# Substitutions in a nanobody directed at a helix-turn-helix protein

The target is a helix-turn-helix domain-containing protein from Paraburkholderia.

Target sequence: MGIGDRLKEERVRLGYTQPDFAALVGASKSSLIRWEAGTKSPDIAHLAEWSTVGLDVLYVATGTRSQPLESTLTKEEEVLLDNYRHSAPEDQAVVRRTASAVAKPRKRSSAA

Starting nanobody, numbered sequentially along the chain: EVQLVESGGGLVQAGGSLRLSCVASGITIRNAPMAWYRQPPGNERDWVATITPSRTSYADSVKGRFTVSRDNAKNTLYLQMNSLEPEDTATYYCWDFRRRIWGQGTLVTVSS

A model of the two together, with the target as the first chain:
Amino acid sequence: MGIGDRLKEERVRLGYTQPDFAALVGASKSSLIRWEAGTKSPDIAHLAEWSTVGLDVLYVATGTRSQPLESTLTKEEEVLLDNYRHSAPEDQAVVRRTASAVAKPRKRSSAA
Amino acid sequence: EVQLVESGGGLVQAGGSLRLSCVASGITIRNAPMAWYRQPPGNERDWVATITPSRTSYADSVKGRFTVSRDNAKNTLYLQMNSLEPEDTATYYCWDFRRRIWGQGTLVTVSS
Repeated sequence: MGIGDRLKEERVRLGYTQPDFAALVGASKSSLIRWEAGTKSPDIAHLAEWSTVGLDVLYVATGTRSQPLESTLTKEEEVLLDNYRHSAPEDQAVVRRTASAVAKPRKRSSAA
Repeated sequence: EVQLVESGGGLVQAGGSLRLSCVASGITIRNAPMAWYRQPPGNERDWVATITPSRTSYADSVKGRFTVSRDNAKNTLYLQMNSLEPEDTATYYCWDFRRRIWGQGTLVTVSS
């Protein structure tokens, strides 16, 4: 299984059509078809852009999957964390201060 | 609640200009891969432009006339449309690739 096959596998796993997956990186559908067929390869910059939507770059490049972290977060917690990570450093500091300011101790058994 | 709300559409004569806005709520668009699509009357939704942290890209039909940008402070994606042609008549949608959400769309009508 080559790079192109693994690229297609990741696109399908992520649920994108070929046109939309190509559009994410500013490529034509025809370019993506050739990349998935293995007659050409995408640039590293393309892989980096797709990684922002969850493409496993290590897997596409090498065939070895990255170790995923299992999430125990609620959907609301996932959105909160994502917004925090993509905020400017000064806004991140505001979020941290706000969280600390409103935090109240739970009973001892839930605080352990 | 995560929402994308487009505005700025309207009726414009050929050769004119419009700026579309897409305001995000409940998430940050900072560093998110985002796009504009359009759906001409009676046709499928077509890709127009993509913005990522590293670059912007455009469909050939709009290259040189349209510019995608974002204002992180306002959490807003823009599409500047210049030298409009009747073929640009469509409902324009913004799209968040990572969250896989659409806005409701804003109608642009270009009269000859």

All structures and binding effects described here are computed predictions, and none is an experimental measurement.

## Trial 1: S57Y

Ser57, in the nanobody's CDR2 loop, only brushes target Ala23 and Gly26. Replacing it with tyrosine is expected to enhance affinity, and this variant becomes the working design.

Tyr57 lies against target Val25 and Gly26 and hydrogen-bonds to Glu49. The long aromatic side chain probably covers surface that serine cannot reach. This apparently outweighs losses elsewhere, including binder Arg55's hydrogen bond to the target Val25 backbone and its salt bridge with Glu49.

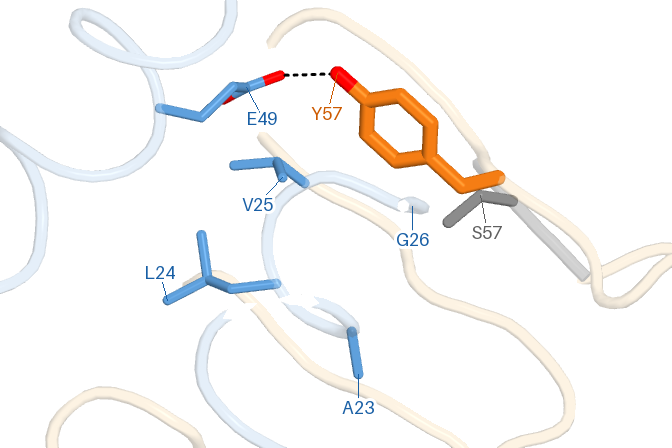
S57Y, with the old side chain in gray, the new one in orange, and target Ala23, Leu24, Val25, Gly26 and Glu49 in blue. Each close-up shows one of several predicted models, with close polar atoms joined by dashes; the text counts only contacts that most of the models share.

## Trial 2: F97V

In CDR3, Phe97 rests on target Ala23 and Leu24 while its backbone hydrogen-bonds to Tyr16. The valine variant is a far poorer predicted binder and is set aside.

The calculation finds no reliable placement for this variant, so its contacts cannot be described. Valine is hydrophobic but short and branched near the backbone, and it probably cannot fill the space that the ring occupies.

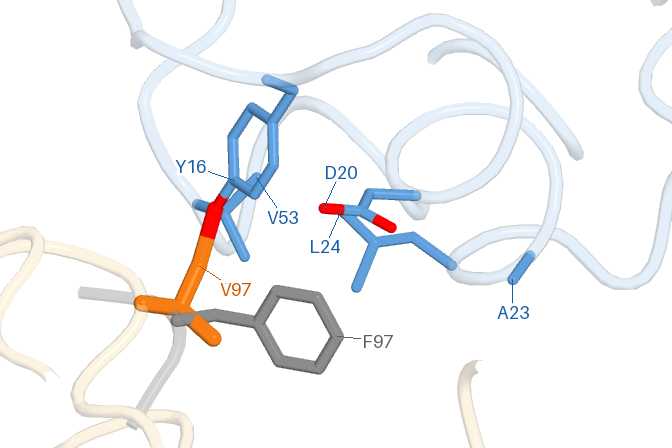
F97V beside target Tyr16, Asp20, Ala23, Leu24 and Val53.

## Trial 3: T50I

Thr50 of CDR2 hydrogen-bonds to the backbone of target Ala23 and touches Leu24. Isoleucine here is strongly disfavored by the calculation, so threonine stays.

No dependable model of the complex emerges. Isoleucine keeps threonine's branching but is larger and has no hydroxyl, so a lost hydrogen bond, crowding or both may be responsible.

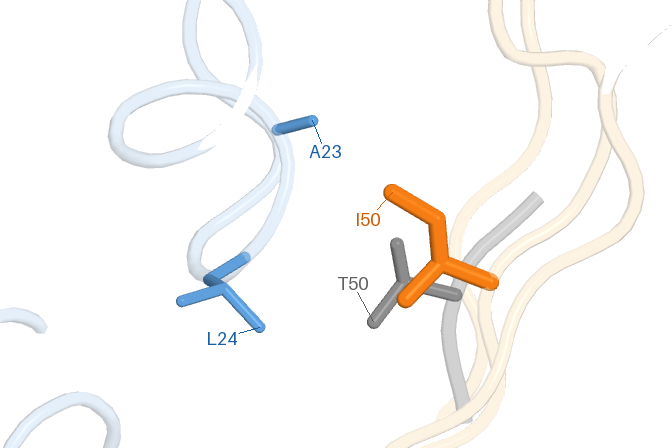
T50I with target Ala23 and Leu24.

## Trial 4: R98S

Arg98 of CDR3 lies against target Asp82, forms a salt bridge with it, and hydrogen-bonds to the backbone of target Thr52. Serine leaves predicted binding about the same and is not adopted.

Ser98 only grazes target Tyr16, Thr52 and Val53, and binder Gly26 loses its backbone hydrogen bond to target Asn83. The salt bridge may add little, as is common when water competes for the charged groups.

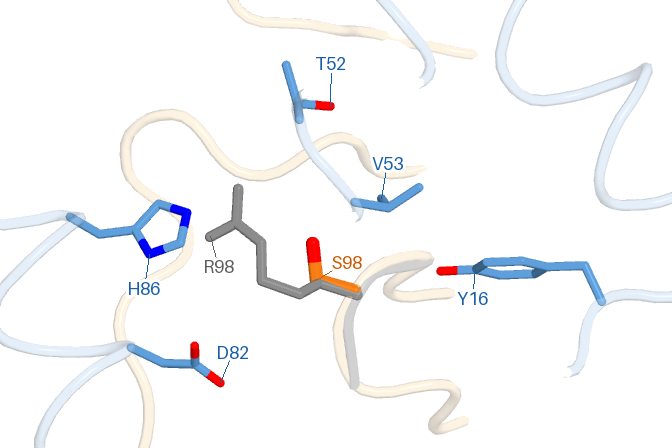
R98S among target Tyr16, Thr52, Val53, Asp82 and His86.

## Trial 5: F97L

Leucine replaces the ring of binder Phe97 that covers target Ala23 and Leu24. The substitution is predicted to weaken binding greatly and is dropped.

Leu97 keeps the backbone hydrogen bond to target Tyr16 and the contact with Leu24, but loses Ala23. Binder Arg98 also sits less closely against target Asp82. Hydrophobicity alone seems insufficient here without phenylalanine's size and shape.

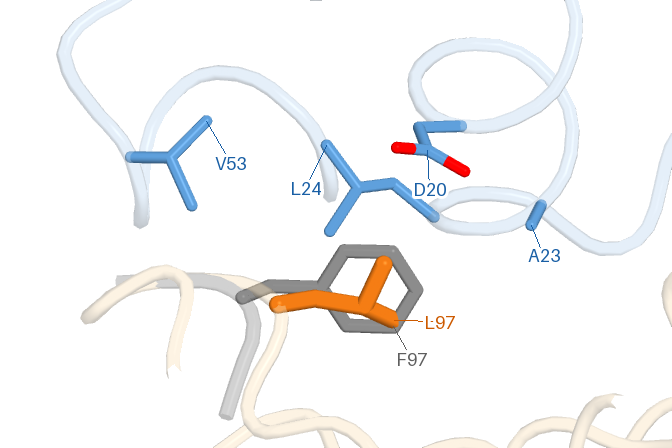
F97L near target Asp20, Ala23, Leu24 and Val53.

## Trial 6: F97H

Histidine puts a smaller, more polar ring where binder Phe97 meets target Ala23 and Leu24. It comes out behind in the prediction, and the working design keeps phenylalanine.

Like leucine, His97 retains the contacts with target Tyr16 and Leu24 but gives up Ala23. Binder Tyr57 also loses its hydrogen bond to target Glu49. A flat ring apparently needs to be broad and nonpolar as well to suit this patch.

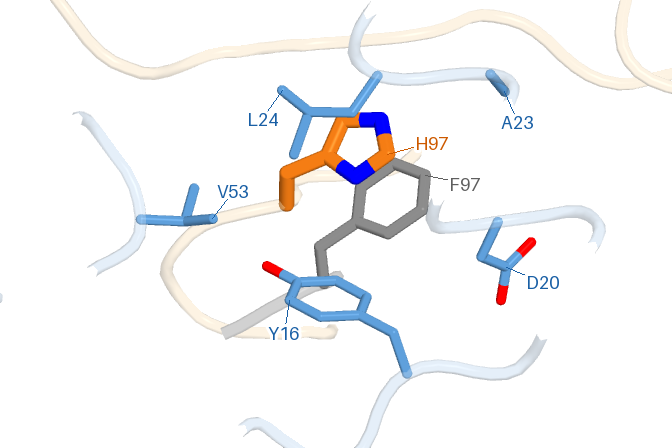
F97H with target Tyr16, Asp20, Ala23, Leu24 and Val53.

## Trial 7: T52N

The binder's Thr52, in CDR2, touches target Glu49 and hydrogen-bonds to it. Asparagine is predicted to strengthen binding, and T52N joins S57Y in the working design.

Asn52 still touches target Glu49 but now hydrogen-bonds to the backbone of Leu24. Binder Arg55 regains its salt bridge with Glu49, binder Tyr57 settles against that same residue, and binder Pro53 meets target Thr52. The amide may let the whole loop seat more closely, although binder Gly26 and Thr28 lose their hold on target Asn83 in this model.

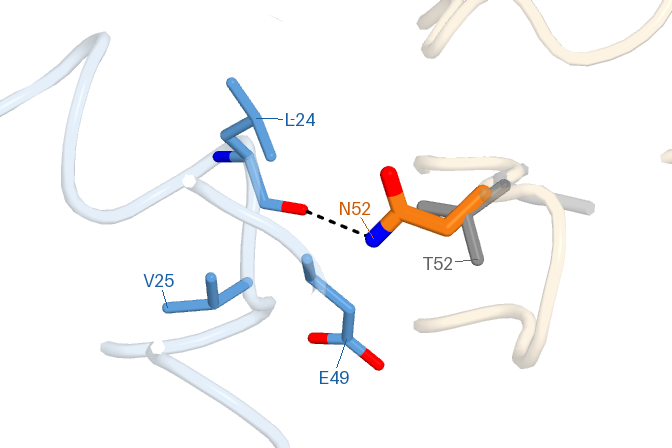
T52N beside target Leu24, Val25 and Glu49.

## Trial 8: F97H

Histidine is now tried with Asn52 present, in a design where binder Phe97 still covers target Ala23 and Leu24. The variant comes out far behind in the prediction and is discarded.

His97 again keeps target Tyr16 and Leu24 and misses Ala23. Binder Pro33, Ser54 and Arg98 lose interactions with target Leu24, Glu49 and Thr52, respectively, and restored CDR1 contacts with target Asn83 do not compensate. This wider disturbance may explain the larger penalty.

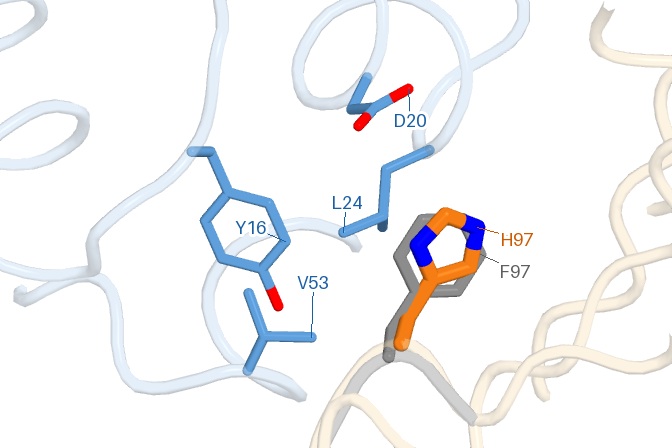
F97H, with the old binder laid onto the new pose, near target Tyr16, Asp20, Leu24 and Val53.

## Trial 9: S54F

Ser54 of CDR2 hydrogen-bonds to target Glu49. Phenylalanine is favored by the calculation, so the working design now carries S57Y, T52N and S54F.

Phe54 gives up the hydrogen bond and lies against Ala48 and Glu49 on a target helix. Even glutamate has a nonpolar stretch of side chain, and covering this along with the neighboring alanine is probably worth more than serine's polar contact.

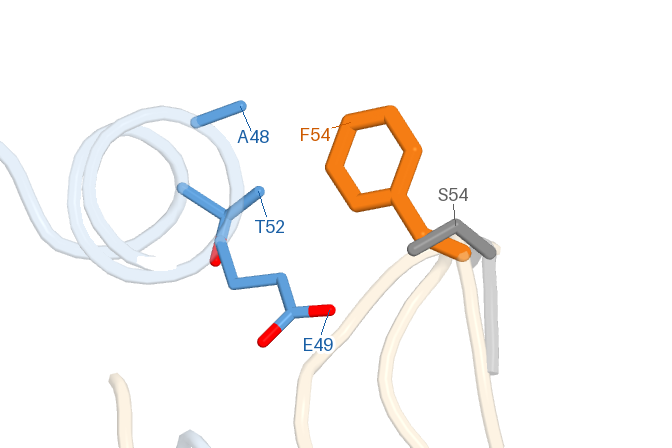
S54F, with the old binder laid onto the new pose, beside target Ala48, Glu49 and Thr52.

## Trial 10: R30L

Arg30, in CDR1, makes only glancing contact with target His86. With leucine, predicted affinity is essentially unchanged, and arginine is retained.

Leu30 has no persistent contact with the target. The position seems too peripheral for either charge or hydrophobicity to matter much.

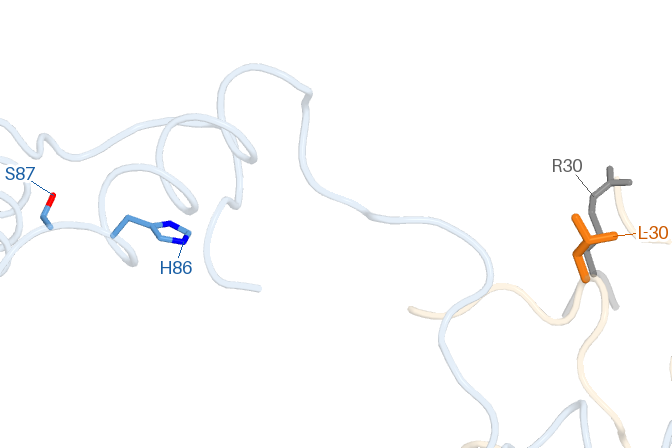
R30L with target His86 and Ser87.

## Trial 11: T28Y

In the model of the working design, Thr28 of CDR1 once more touches target Asn83 and hydrogen-bonds to it through its own backbone. Tyrosine comes out level in the prediction and is not kept.

Tyr28 makes no lasting contact with the target. Since losing the threonine's interactions carries no clear cost, they probably contribute little.

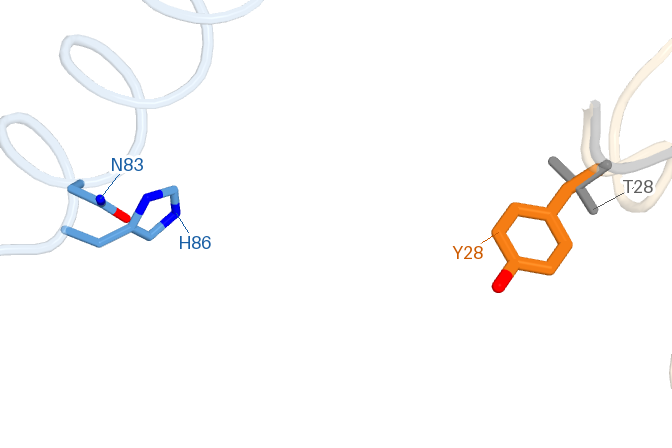
T28Y near target Asn83 and His86.

## Trial 12: I27F

Ile27 of CDR1 skims target Val79 and Asn83. The calculation neither favors nor disfavors phenylalanine, and the working design stands.

Despite its size, Phe27 finds no steady partner on the target. An added ring presumably helps only where it is directed toward a surface it can cover.

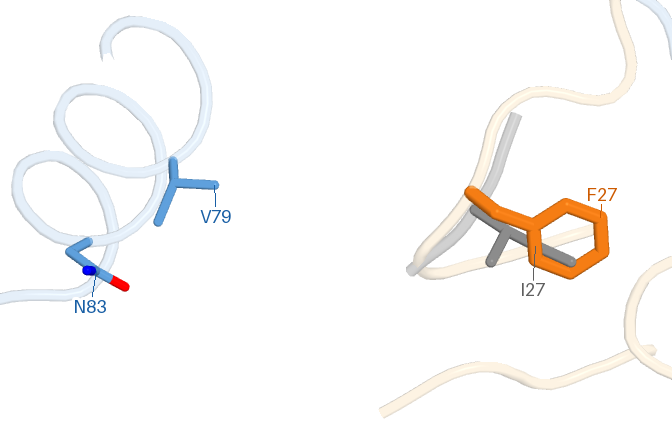
I27F with target Val79 and Asn83.

## Trial 13: Y57E

Binder Tyr57 now lies against target Val25, Gly26 and Glu49, with hydrogen bonds to Glu49 and the Val25 backbone. Glutamate is expected to reduce affinity sharply and is rejected.

Glu57 touches only target Gly26. New hydrogen bonds from binder Asn52 to target Glu49 and from binder Arg55 to the target Val25 backbone do not make up the loss. Besides removing the ring, the substitution probably introduces repulsion from the negatively charged Glu49.

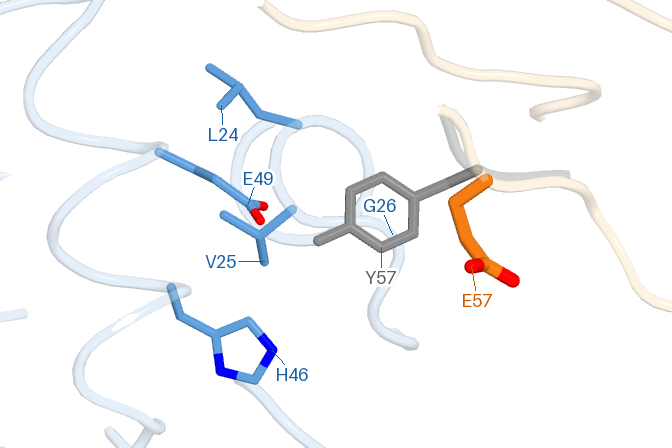
Y57E among target Leu24, Val25, Gly26, His46 and Glu49.

## Trial 14: G26Q

The binder's Gly26, in CDR1, hydrogen-bonds through its backbone to target Asn83. The glutamine variant is a comparable predicted binder and is not carried forward.

Gln26 has no stable contact with the target, which suggests that this backbone hydrogen bond is also dispensable.

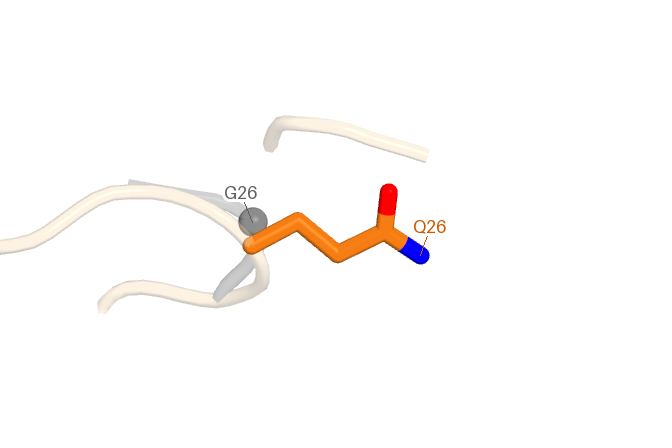
G26Q, with no target residue close enough to be drawn.

## Trial 15: I27V

Valine shortens binder Ile27, which lightly touches target Val79 and Asn83. Predicted binding holds steady, and isoleucine remains.

Val27 does not consistently reach the target. With larger and smaller hydrophobic residues both tolerated, this side chain appears to play little part in recognition.

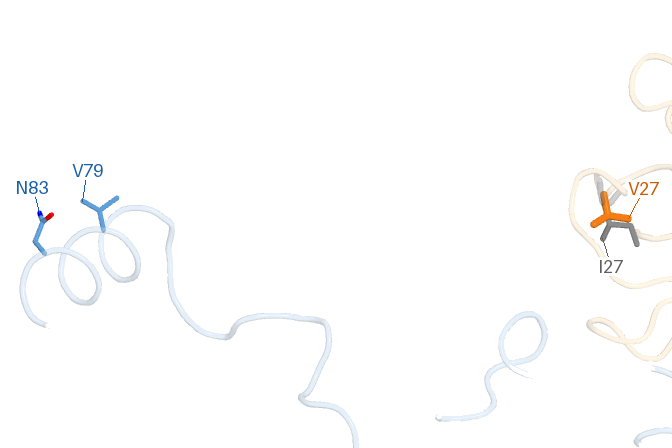
I27V near target Val79 and Asn83.

## Trial 16: T28Q

Glutamine replaces binder Thr28, which rests against target Asn83 and makes a backbone hydrogen bond to it. No appreciable change in affinity is expected, so threonine is kept.

Like tyrosine, Gln28 forms no sustained target contact. The agreement between such different side chains supports the view that this stretch of CDR1 carries little of the interface.

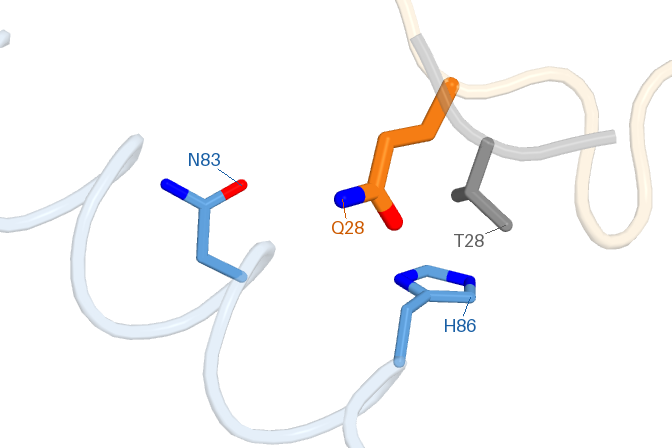
T28Q with target Asn83 and His86.

## Trial 17: Y57R

Arginine brings a positive charge to the site where binder Tyr57 spans target Val25, Gly26 and Glu49. The variant is a poorer predicted binder, and tyrosine stays.

Arg57 still touches target Val25 and Gly26, keeps the hydrogen bond to the Val25 backbone, and forms a salt bridge with Glu49. It does not lie against Glu49 as tyrosine does, though binder Arg55 now does so. The contacts alone do not clearly explain the decline, but a flexible side chain may cost more to hold in place than a ring.

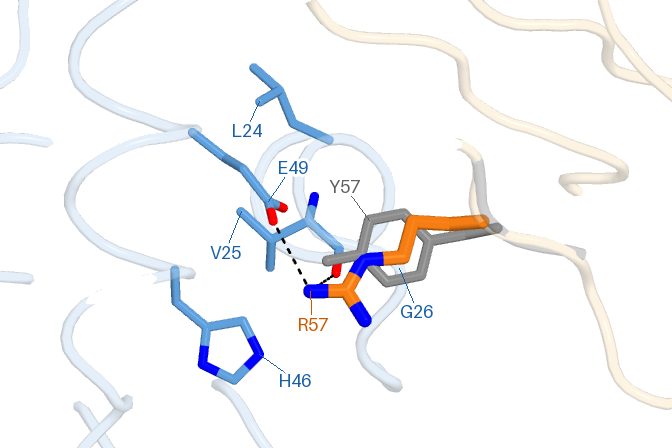
Y57R beside target Leu24, Val25, Gly26, His46 and Glu49.

## Trial 18: Y57K

Lysine takes the place of binder Tyr57, the partner of target Val25, Gly26 and Glu49. It is predicted to weaken binding and is not adopted.

Lys57 touches only target Gly26, while binder Arg55 moves against target Glu49. Both positive residues are penalized less than glutamate, consistent with an acidic neighbor, but neither seems able to replace tyrosine's combination of ring and hydroxyl.

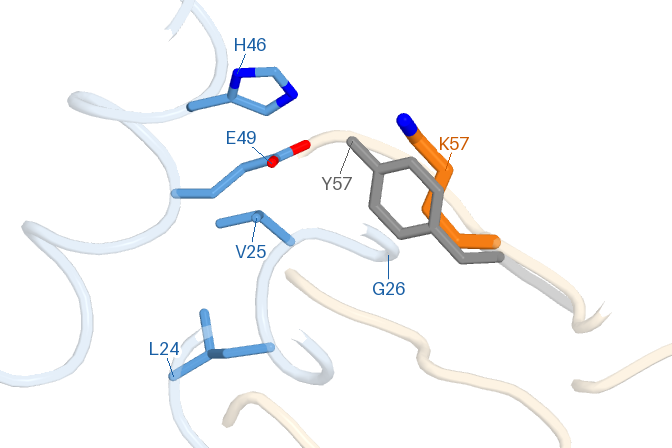
Y57K with target Leu24, Val25, Gly26, His46 and Glu49.

## The final design

The best design overall combines T52N, S54F and S57Y, all in CDR2. It is a far better predicted binder than the starting nanobody, and its interface is modelled with confidence.

Final sequence: EVQLVESGGGLVQAGGSLRLSCVASGITIRNAPMAWYRQPPGNERDWVATINPFRTYYADSVKGRFTVSRDNAKNTLYLQMNSLEPEDTATYYCWDFRRRIWGQGTLVTVSS

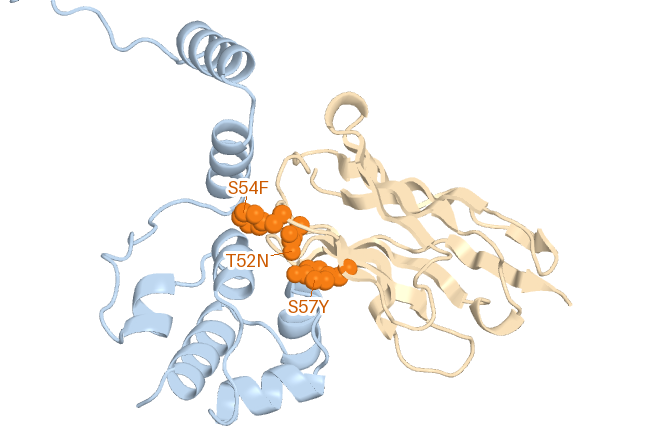
The final complex, with the target in pale blue, the binder in pale orange, and the substituted side chains Asn52, Phe54 and Tyr57 as orange spheres.

## What the target asks of a binder

The predictions favor close coverage of target Ala23 and Leu24. At binder position 97 they prefer phenylalanine's broad nonpolar ring over valine, leucine or histidine, and at position 50 they prefer threonine's small hydrogen-bonding side chain over isoleucine.

Around target Glu49 and the segment from Leu24 to Gly26, they favor a CDR2 that combines aromatic packing with hydrogen bonds. Binder Asn52 supplies an amide that reaches the target backbone, Phe54 a ring over the helix, and Tyr57 a ring with a polar tip. Charged replacements at position 57 are disfavored, glutamate most of all.

Binder positions 26, 27, 28, 30 and 98 tolerate the substitutions tried without predicted gain. Binder Tyr37, Trp47, Arg99 and Arg100 are among the other modelled contacts, but their importance is untested. Overall, the calculations favor preserving the aromatic rings and the fit at positions 50 and 52 over trading a ring for a charge pair.